The starting design was an antibody Fv directed at a bacterial GIY-YIG domain-containing protein.

Starting design: VH: QVQLQESGPGLVKPSETLSLTCTVSGFPIDGYFLHWVRQAPGKGLEWLGVIFLDGYTYYNTPFTSRLTISVDTSKNQFSLKLSSVTAADTAVYYCARLGTGGSDHWGQGTLVTVSS VL: EIVLTQSPDFQSVTPKEKVTITCRASQSVLKFLHWYQQKPDQSPKLLIKHASTLESGIPSRFSGSGSGTDFTLTINSLEAEDAATYYCQQSIITHLTFGQGTKLEIK

Target: MNKRGFVYILTNQNQTVLYIGVTSNLKQRIYQHKNMLVEGFSKKYRTHKLVYYEIAENIESAILREKQLKRWHKDWKVNLIKQSNPDLDDLYDSL

The predicted pose of the binder on its target:
């Protein structure tokens, strides 16, 4: 079985900060974020609301996409998210 | 206002490459994503793939080895190439901006027939 | 891949009757389910977005409901012009999928 990659975007409760990450297991990774088990930026700013993700053919493609998205201006990331998720609903429960 | 129009050859020989262009007018300020969708005669809609503003693509799994979607920003054109075609690739091909934050935009569609 | 299964595949209907079409997703899509109408030789036309939001210019006899995995499109008083094929489509992930379609014809 080919191992798929996920690129995801989290926001904090007030929707003022974005976090972009990559993983091979999205549900487990978001659970870890929500329970403060991931050190660094996401824990510091409490970005635990999943508002966007993409599924890539493999983890290498997901890493490249993550790097591209991290270079985007915040306004572009917000517009990308809102095209599919205009209300910034938490997508976790669909995983 | 954004408008989309597909163009390209209506007849393609088996084993060759199907090549289509989607011309965009009313250049989108947000530069977003463009989908390709096809519909075989009498059949349902089949999503082929998407290209994002930065040139990144996702393809539907059956097409990953044969499909290329690209953009030429100097011409405001998006391209689709599907290699090694067979009669099963005969369809109307649509380019579309499929968003949920605003109105959808679809091209008129172009029929491509794969036949000797 | 998220599979969308519509029911029925085909229905012959009488004008003025209420018509219900269902769409079931293989996993939760929350509210990110949309309905399209397609008439012969035309591009698909968006009717309902986000499960229940009527697109501008669409008659109020069309409505949508549901969330998660089970969704319904309703036409409360069918008109002859509503004879068409209807598709559900999910957008919760970038890999979009469509239902197989439901064809409505007039009796």
């Amino acid at each position: 079985m080919n191992k798929r990659g996920f690129v995801y975007i989290l926001t904090n409760q007030n929707q003022t900060v974005l976090y972009i990450g990559v993983t091979s297991n999205l549900k487990q990774r978001i659970y870890q974020h929500k329970n403060m088990l991931v050190e660094g930026f996401s824990k510091k700013y409490r970005t635990h609301k999943l508002v966007y993700y993409e599924i890539a053919e493999n983890i290498e493609s997901a890493i490249l996409r993550e790097k591209q998205l991290k270079r985007w201006h915040k306004d572009w990331k917000v517009n990308l998210i809102k095209q599919s998720n205009p209300d910034l609903d938490d997508l976790y429960d669909s995983l | 206002q954004v408008q989309l129009q597909e163009s390209g050859p209506g007849l393609v020989k088996p084993s060759e490459t199907l090549s289509l262009t989607c011309t965009v007018s009313g250049f989108p300020i947000d530069g977003y994503f463009l989908h390709w969708v096809r519909q075989a005669p009498g059949k349902g809609l089949e999503w082929l793939g998407v290209i994002f503003l930065d040139g990144y693509t996702y393809y539907n799994t059956p097409f990953t080895s044969r499909l290329t979607i690209s953009v030429d920003t100097s011409k405001n054109q998006f391209s689709l190439k599907l290699s090694s075609v067979t009669a099963a690739d005969t369809a109307v091909y649509y380019c579309a901006r499929l968003g949920t934050g605003g109105s959808d935009h679809w091209g008129q569609g172009t029929l491509v027939t794969v036949s000797s | 891949e998220i599979v969308l299964t519509q029911s029925p595949d085909f229905q012959s209907v009488t004008p003025k009757e209420k018509v219900t079409i269902t769409c079931r997703a293989s996993q939760s899509v929350l509210k990110f389910l949309h309905w399209y109408q397609q008439k012969p030789d035309q591009s698909p036309k968006l009717l309902i977005k986000h499960a229940s939001t009527l697109e501008s210019g669409i008659p109020s006899r069309f409505s949508g409901s549901g969330s998660g995995t089970d969704f319904t499109l309703t036409i409360n008083s069918l008109e002859a012009e509503d004879a068409a094929t209807y598709y559900c489509q999910q957008s919760i992930i970038t890999h979009l999928t469509f239902g197989q379609g439901t064809k409505l014809e007039i009796k």

All structures and outcomes here were computed by a predictive model rather than measured in an assay. Binder residues carry H: or L: for heavy or light chain, target residues have no prefix, and numbering is sequential along each chain.

The heavy chain lay mainly against target helices. H:Phe33 and H:Thr100 met Gln83, H:Phe52 rested on Leu80, and H:Asp54 formed a salt bridge with Arg65, which H:Tyr56 also touched. H:Tyr58 and L:Ile93 reached a strand at Ile55. The light chain also covered a loop, with L:Leu30 and L:Phe32 against Leu91, L:His50 against Pro86, and L:Lys31 paired with Asp87 and Asp89. Each trial altered the working design, the best variant so far, and was compared with it.

Trial 1, arginine in place of H:Thr100 in CDR-H3, scored above the start and was kept. Threonine had shared a backbone-to-backbone hydrogen bond with Gln83, whereas arginine lay against Lys82. Its longer reach may have helped in this setting, although that need not make the side chain a lasting requirement.

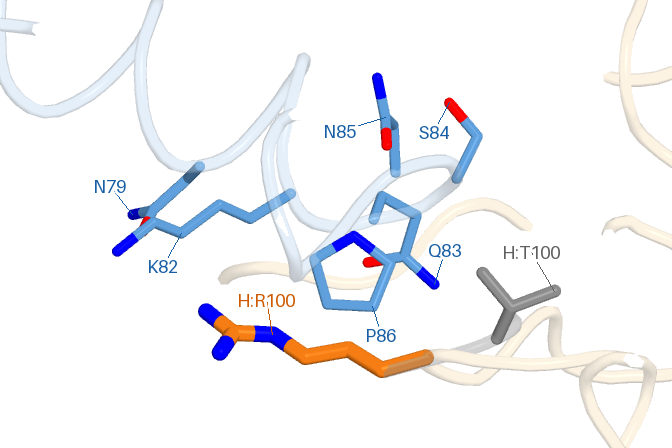
Arginine (orange) in place of H:Thr100 (gray), with target residues including Lys82 and Gln83 in blue. The close-ups each come from a single predicted structure, whose polar contacts are dashed; some don't hold up in repeat predictions, and the text doesn't count them.

Trial 2 put phenylalanine in place of L:Ile93 in CDR-L3, and predicted binding was far weaker. Isoleucine had fitted against Tyr53 and Ile55 on the strand. The variant could not be placed reliably, so it is only an inference that the rigid ring was too bulky.

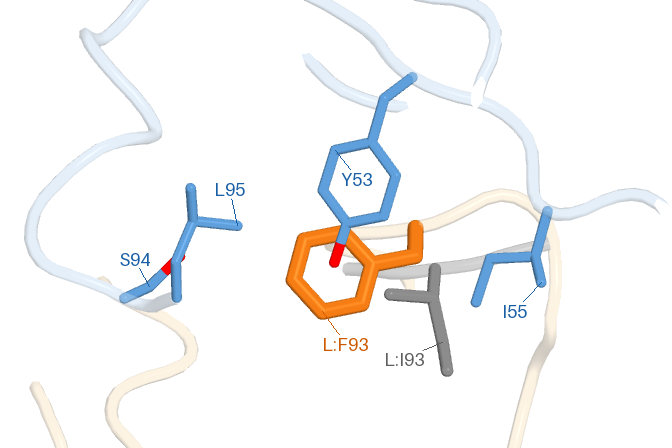
Phenylalanine in place of L:Ile93, with target Tyr53 and Ile55.

In trial 3, isoleucine in place of H:Tyr58 in CDR-H2 left predicted affinity about the same and was not adopted. In the working design, tyrosine hydrogen-bonded to Glu54 and leaned on Glu54 and Ile55. Isoleucine only grazed Glu54, suggesting that those contacts contributed little.

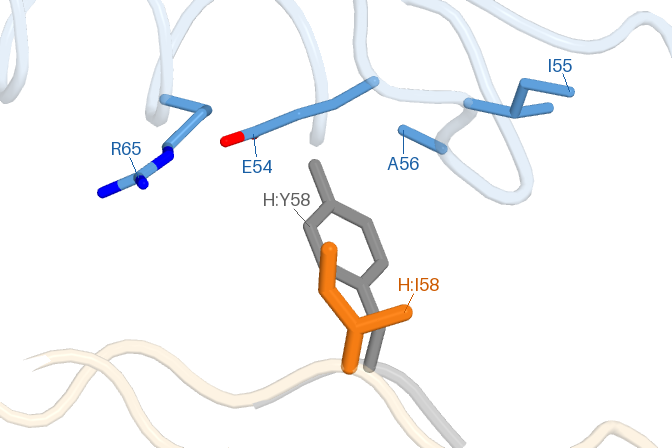
Isoleucine in place of H:Tyr58, with target Glu54 and Ile55.

Trial 4, lysine in place of H:Gly31 in CDR-H1, was favored by the calculation and carried forward. Glycine had hardly reached Gln83, but lysine made a backbone hydrogen bond to it. The benefit may have come from steadying a flexible backbone more than from adding charge.

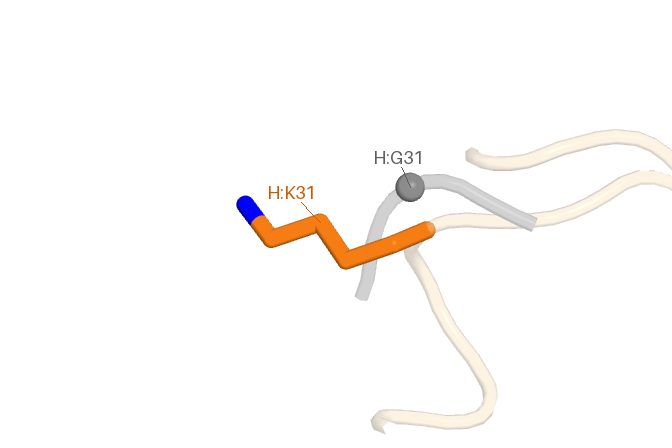
Lysine in place of H:Gly31, with no target residue near enough to be drawn.

With tyrosine in place of L:Lys31 in CDR-L1, trial 5 scored far below the working design. Lysine had formed salt bridges with Asp87 and Asp89, which a neutral ring cannot do. Lost charge pairing is a likely cause, though the variant gave no dependable structure to inspect.

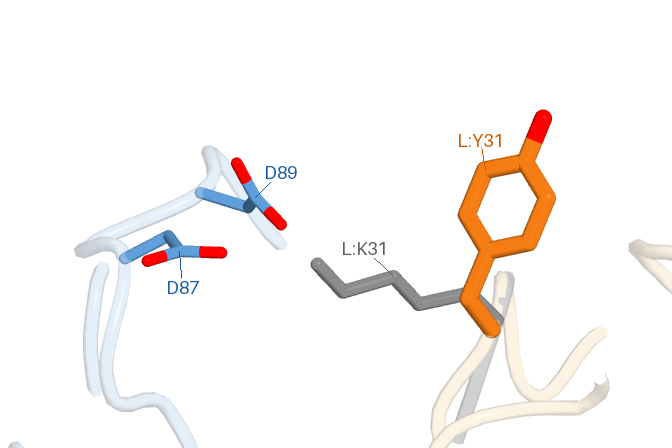
Tyrosine in place of L:Lys31, with target Asp87 and Asp89.

Trial 6 put methionine in place of both H:Phe52 and H:Leu53 in CDR-H2. Predicted affinity was higher, and both changes entered the working design. H:Met52 kept phenylalanine's contact with Glu54 but gave up Leu80. Where leucine had met only Leu80, H:Met53 spread across Trp72, Asn79, Leu80 and Gln83. Elsewhere, H:Phe33 gained a backbone hydrogen bond to Gln83, and H:Arg100 left Lys82. Flexible, nonpolar methionine plausibly molded to this surface, but neither change was tested alone.

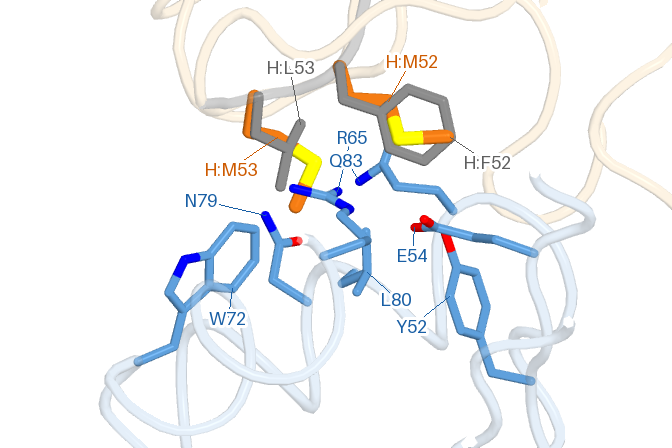
Methionine in place of H:Phe52 and H:Leu53, with target Glu54, Trp72, Asn79, Leu80 and Gln83.

Trial 7 combined tyrosine in place of L:Ser28 with histidine in place of L:Phe32, both in CDR-L1, and was computed to be unfavorable. Tyrosine added Asp93 to serine's contact with Ser94, which L:Ile92 now also touched. Histidine stayed against Asn85 and hydrogen-bonded to Asp89, but lost Leu91. That lost hydrophobic contact may have outweighed the gains, though either change could have been responsible.

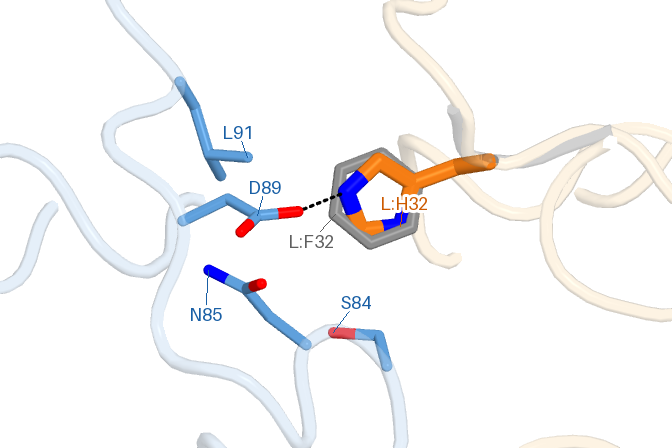
Histidine in place of L:Phe32, with target Asn85, Asp89 and Leu91.

In trial 8, tryptophan in place of H:Tyr58 and glutamine in place of L:Ser28 made predicted affinity much lower. Glutamine touched Ser94 as serine had. Tryptophan abandoned tyrosine's hydrogen bond and packing with Glu54 for Ile55 and Ala56, and H:Met52 lost Glu54 too. Since isoleucine had been tolerated at H:58, excess bulk seems likelier than the missing bond, but glutamine's share is unknown.

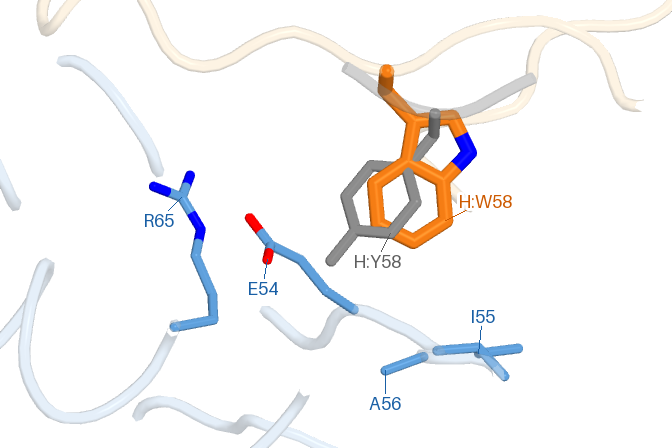
Tryptophan in place of H:Tyr58, with target Glu54, Ile55 and Ala56.

Trial 9, tryptophan in place of H:Tyr56 in CDR-H2 and glutamine in place of L:Ser91 in CDR-L3, scored about level and was set aside. Either ring lay against Arg65 and Gln68, whose long side chains suit an aromatic face. Serine had skimmed Ser84, and glutamine merely brushed Gln83 and Ser84.

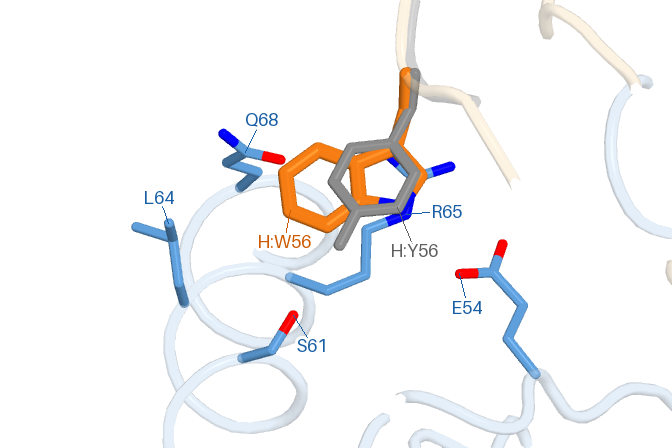
Tryptophan in place of H:Tyr56, with target Arg65 and Gln68.

Trial 10 put glycine in place of H:Arg100, and predicted binding was essentially unchanged. Arginine by now packed against Gln83 and shared a backbone-to-backbone hydrogen bond with it. Glycine kept only the bond, so the side chain appeared dispensable at this stage. Arginine nevertheless stayed.

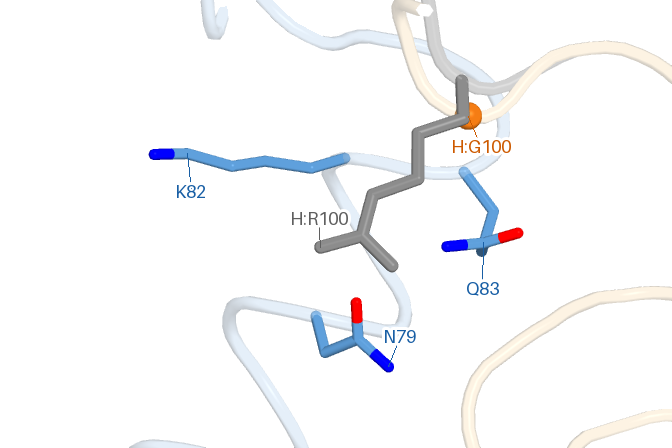
Glycine in place of H:Arg100, with target Asn79, Lys82 and Gln83.

Valine in place of L:Phe32, in trial 11, was strongly disfavored by the calculation. The ring had covered Asn85 and Leu91, while valine scarcely touched Ser84. L:Ile92 picked up Leu91 and H:Arg100 regained Lys82, but L:Leu30 lost Asp93, and backbone hydrogen bonds from H:Lys31 to Asn79 and H:Phe33 to Gln83 disappeared. Valine was probably too short to fill the space, unsettling both chains.

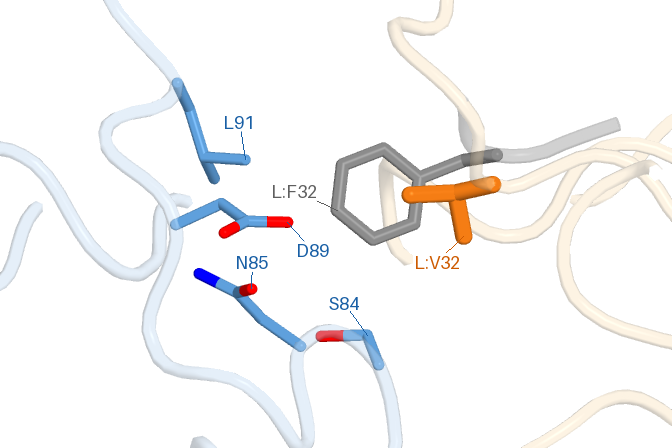
Valine in place of L:Phe32, with target Ser84, Asn85 and Leu91.

Trial 12, tyrosine in place of H:Lys31, was computed to be neutral, so lysine remained. Both residues made backbone hydrogen bonds to Asn79 and Gln83, and tyrosine's added packing against Asn79 brought no clear gain. This supported a backbone role for the position.

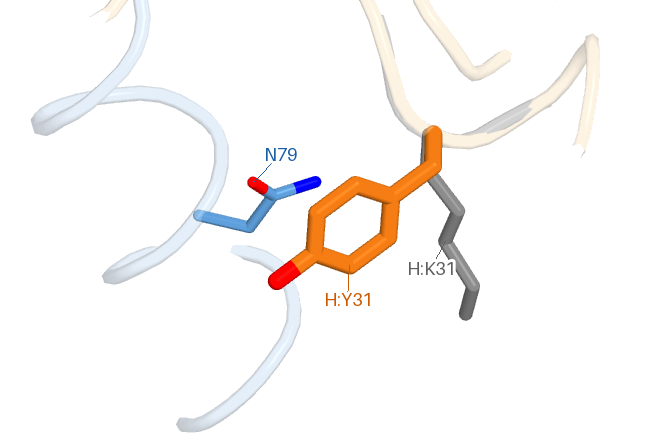
Tyrosine in place of H:Lys31, with target Asn79.

In trial 13, lysine in place of H:Arg100 scored on a par with the working design and was not kept. Also long and positive, lysine reproduced arginine's packing and backbone hydrogen bond with Gln83.

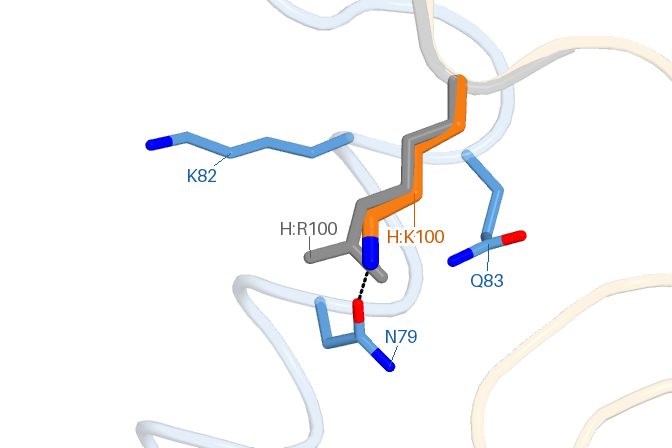
Lysine in place of H:Arg100, with target Asn79, Lys82 and Gln83.

Trial 14 put leucine in place of L:Ile93, with no appreciable shift in predicted affinity, and isoleucine stayed. Both nestled against Tyr53 and Ile55. Set beside the phenylalanine result, this suggested a site suited to medium-sized aliphatic side chains.

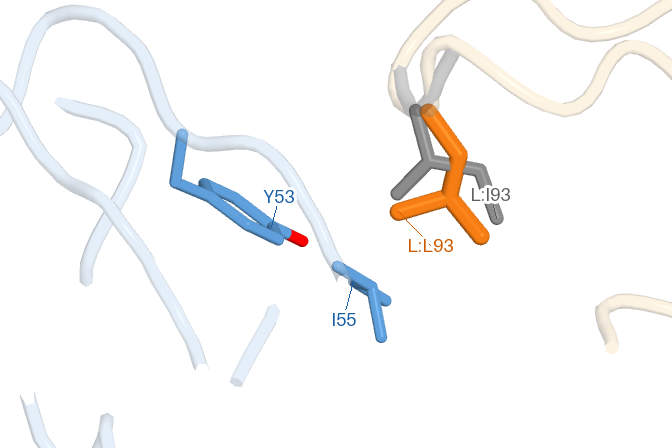
Leucine in place of L:Ile93, with target Tyr53 and Ile55.

Trial 15 paired asparagine in place of H:Asp54 in CDR-H2 with glutamate in place of H:Arg100, and predicted binding was much weaker. Asparagine lost the Arg65 salt bridge and the Trp72 contact, meeting Trp76 instead. Glutamate preserved the Gln83 contacts and added Ser84 and Pro86. H:Tyr56 gained hydrogen bonds to Glu54 and Arg65 and reached Trp72, but H:Lys31 and H:Phe33 lost their backbone bonds to Gln83, and H:Met52 left Glu54. Given the tolerance at H:100, the broken salt bridge is the likelier cause, although a negative charge near the target's acidic loop could also have hurt.

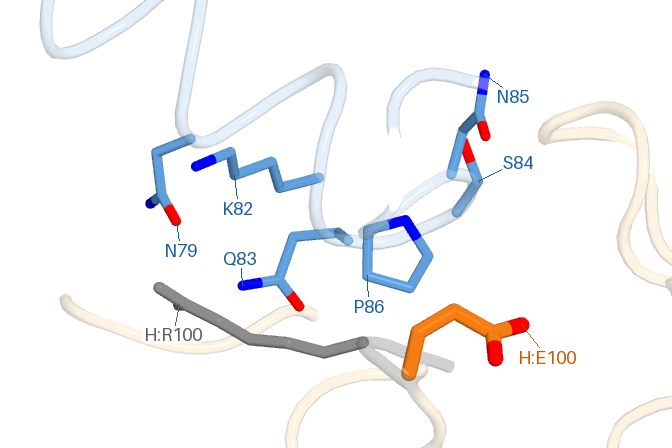
Glutamate in place of H:Arg100, with target Gln83, Ser84 and Pro86.

Trial 16, glutamate in place of H:Tyr58 and leucine in place of L:Lys31, scored far below the working design. No trustworthy arrangement emerged. Leucine could not replace lysine's salt bridges to Asp87 and Asp89, and glutamate may have repelled Glu54, tyrosine's hydrogen-bond partner. The effects could not be separated.

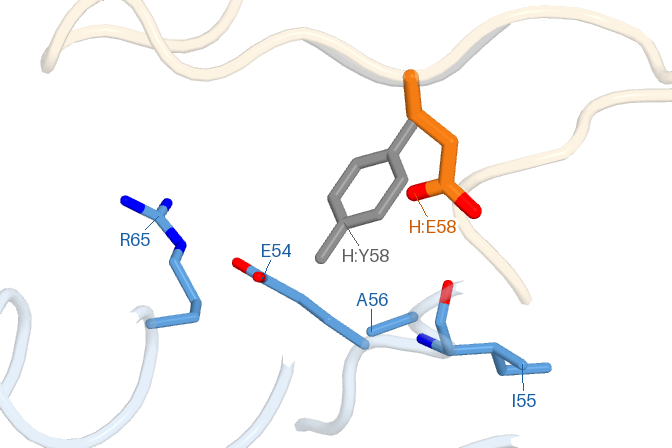
Glutamate in place of H:Tyr58, overlaid on the working design's pose, with target Glu54, Ile55 and Arg65.

The best design overall was that of trial 6, which scored far above the start. It carried H:Lys31, H:Met52, H:Met53 and H:Arg100 with the original light chain, and its interface was predicted with confidence.

Final design: VH: QVQLQESGPGLVKPSETLSLTCTVSGFPIDKYFLHWVRQAPGKGLEWLGVIMMDGYTYYNTPFTSRLTISVDTSKNQFSLKLSSVTAADTAVYYCARLGRGGSDHWGQGTLVTVSS VL: EIVLTQSPDFQSVTPKEKVTITCRASQSVLKFLHWYQQKPDQSPKLLIKHASTLESGIPSRFSGSGSGTDFTLTINSLEAEDAATYYCQQSIITHLTFGQGTKLEIK

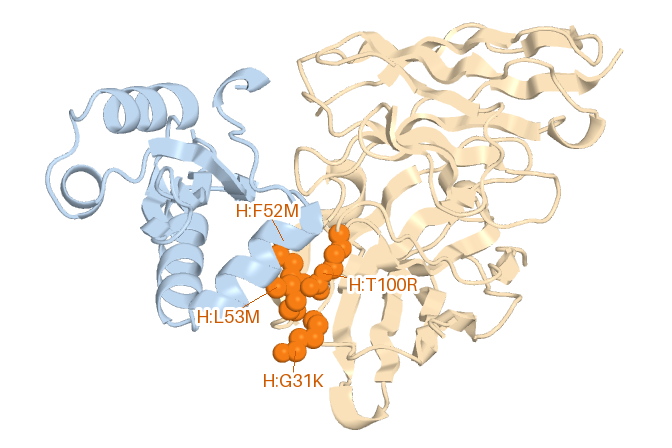
The final complex, with the target pale blue, the binder pale orange and side chains differing from the start as orange spheres.

Against this target, the predictions favor complementary charges with well-fitted nonpolar contacts beside them. On the light chain, that means positive L:Lys31 facing Asp87 and Asp89, a hydrophobic ring at L:32 against Asn85 and Leu91, and isoleucine or leucine at L:93. On the heavy chain, they favor keeping H:Asp54 opposite Arg65, an aromatic at H:56, and the methionine pair at H:52 and H:53. Around Asn79 and Gln83, backbone hydrogen bonds seem to matter more than side-chain identity: H:31 accepted lysine or tyrosine, and H:100 accepted arginine, lysine or glycine.

The predictions argue against neutralizing L:Lys31, shrinking L:Phe32 or putting a ring at L:93. On the less certain evidence of paired changes, they also discourage histidine at L:32, tryptophan or glutamate at H:58, and neutralizing H:Asp54 while making H:100 acidic.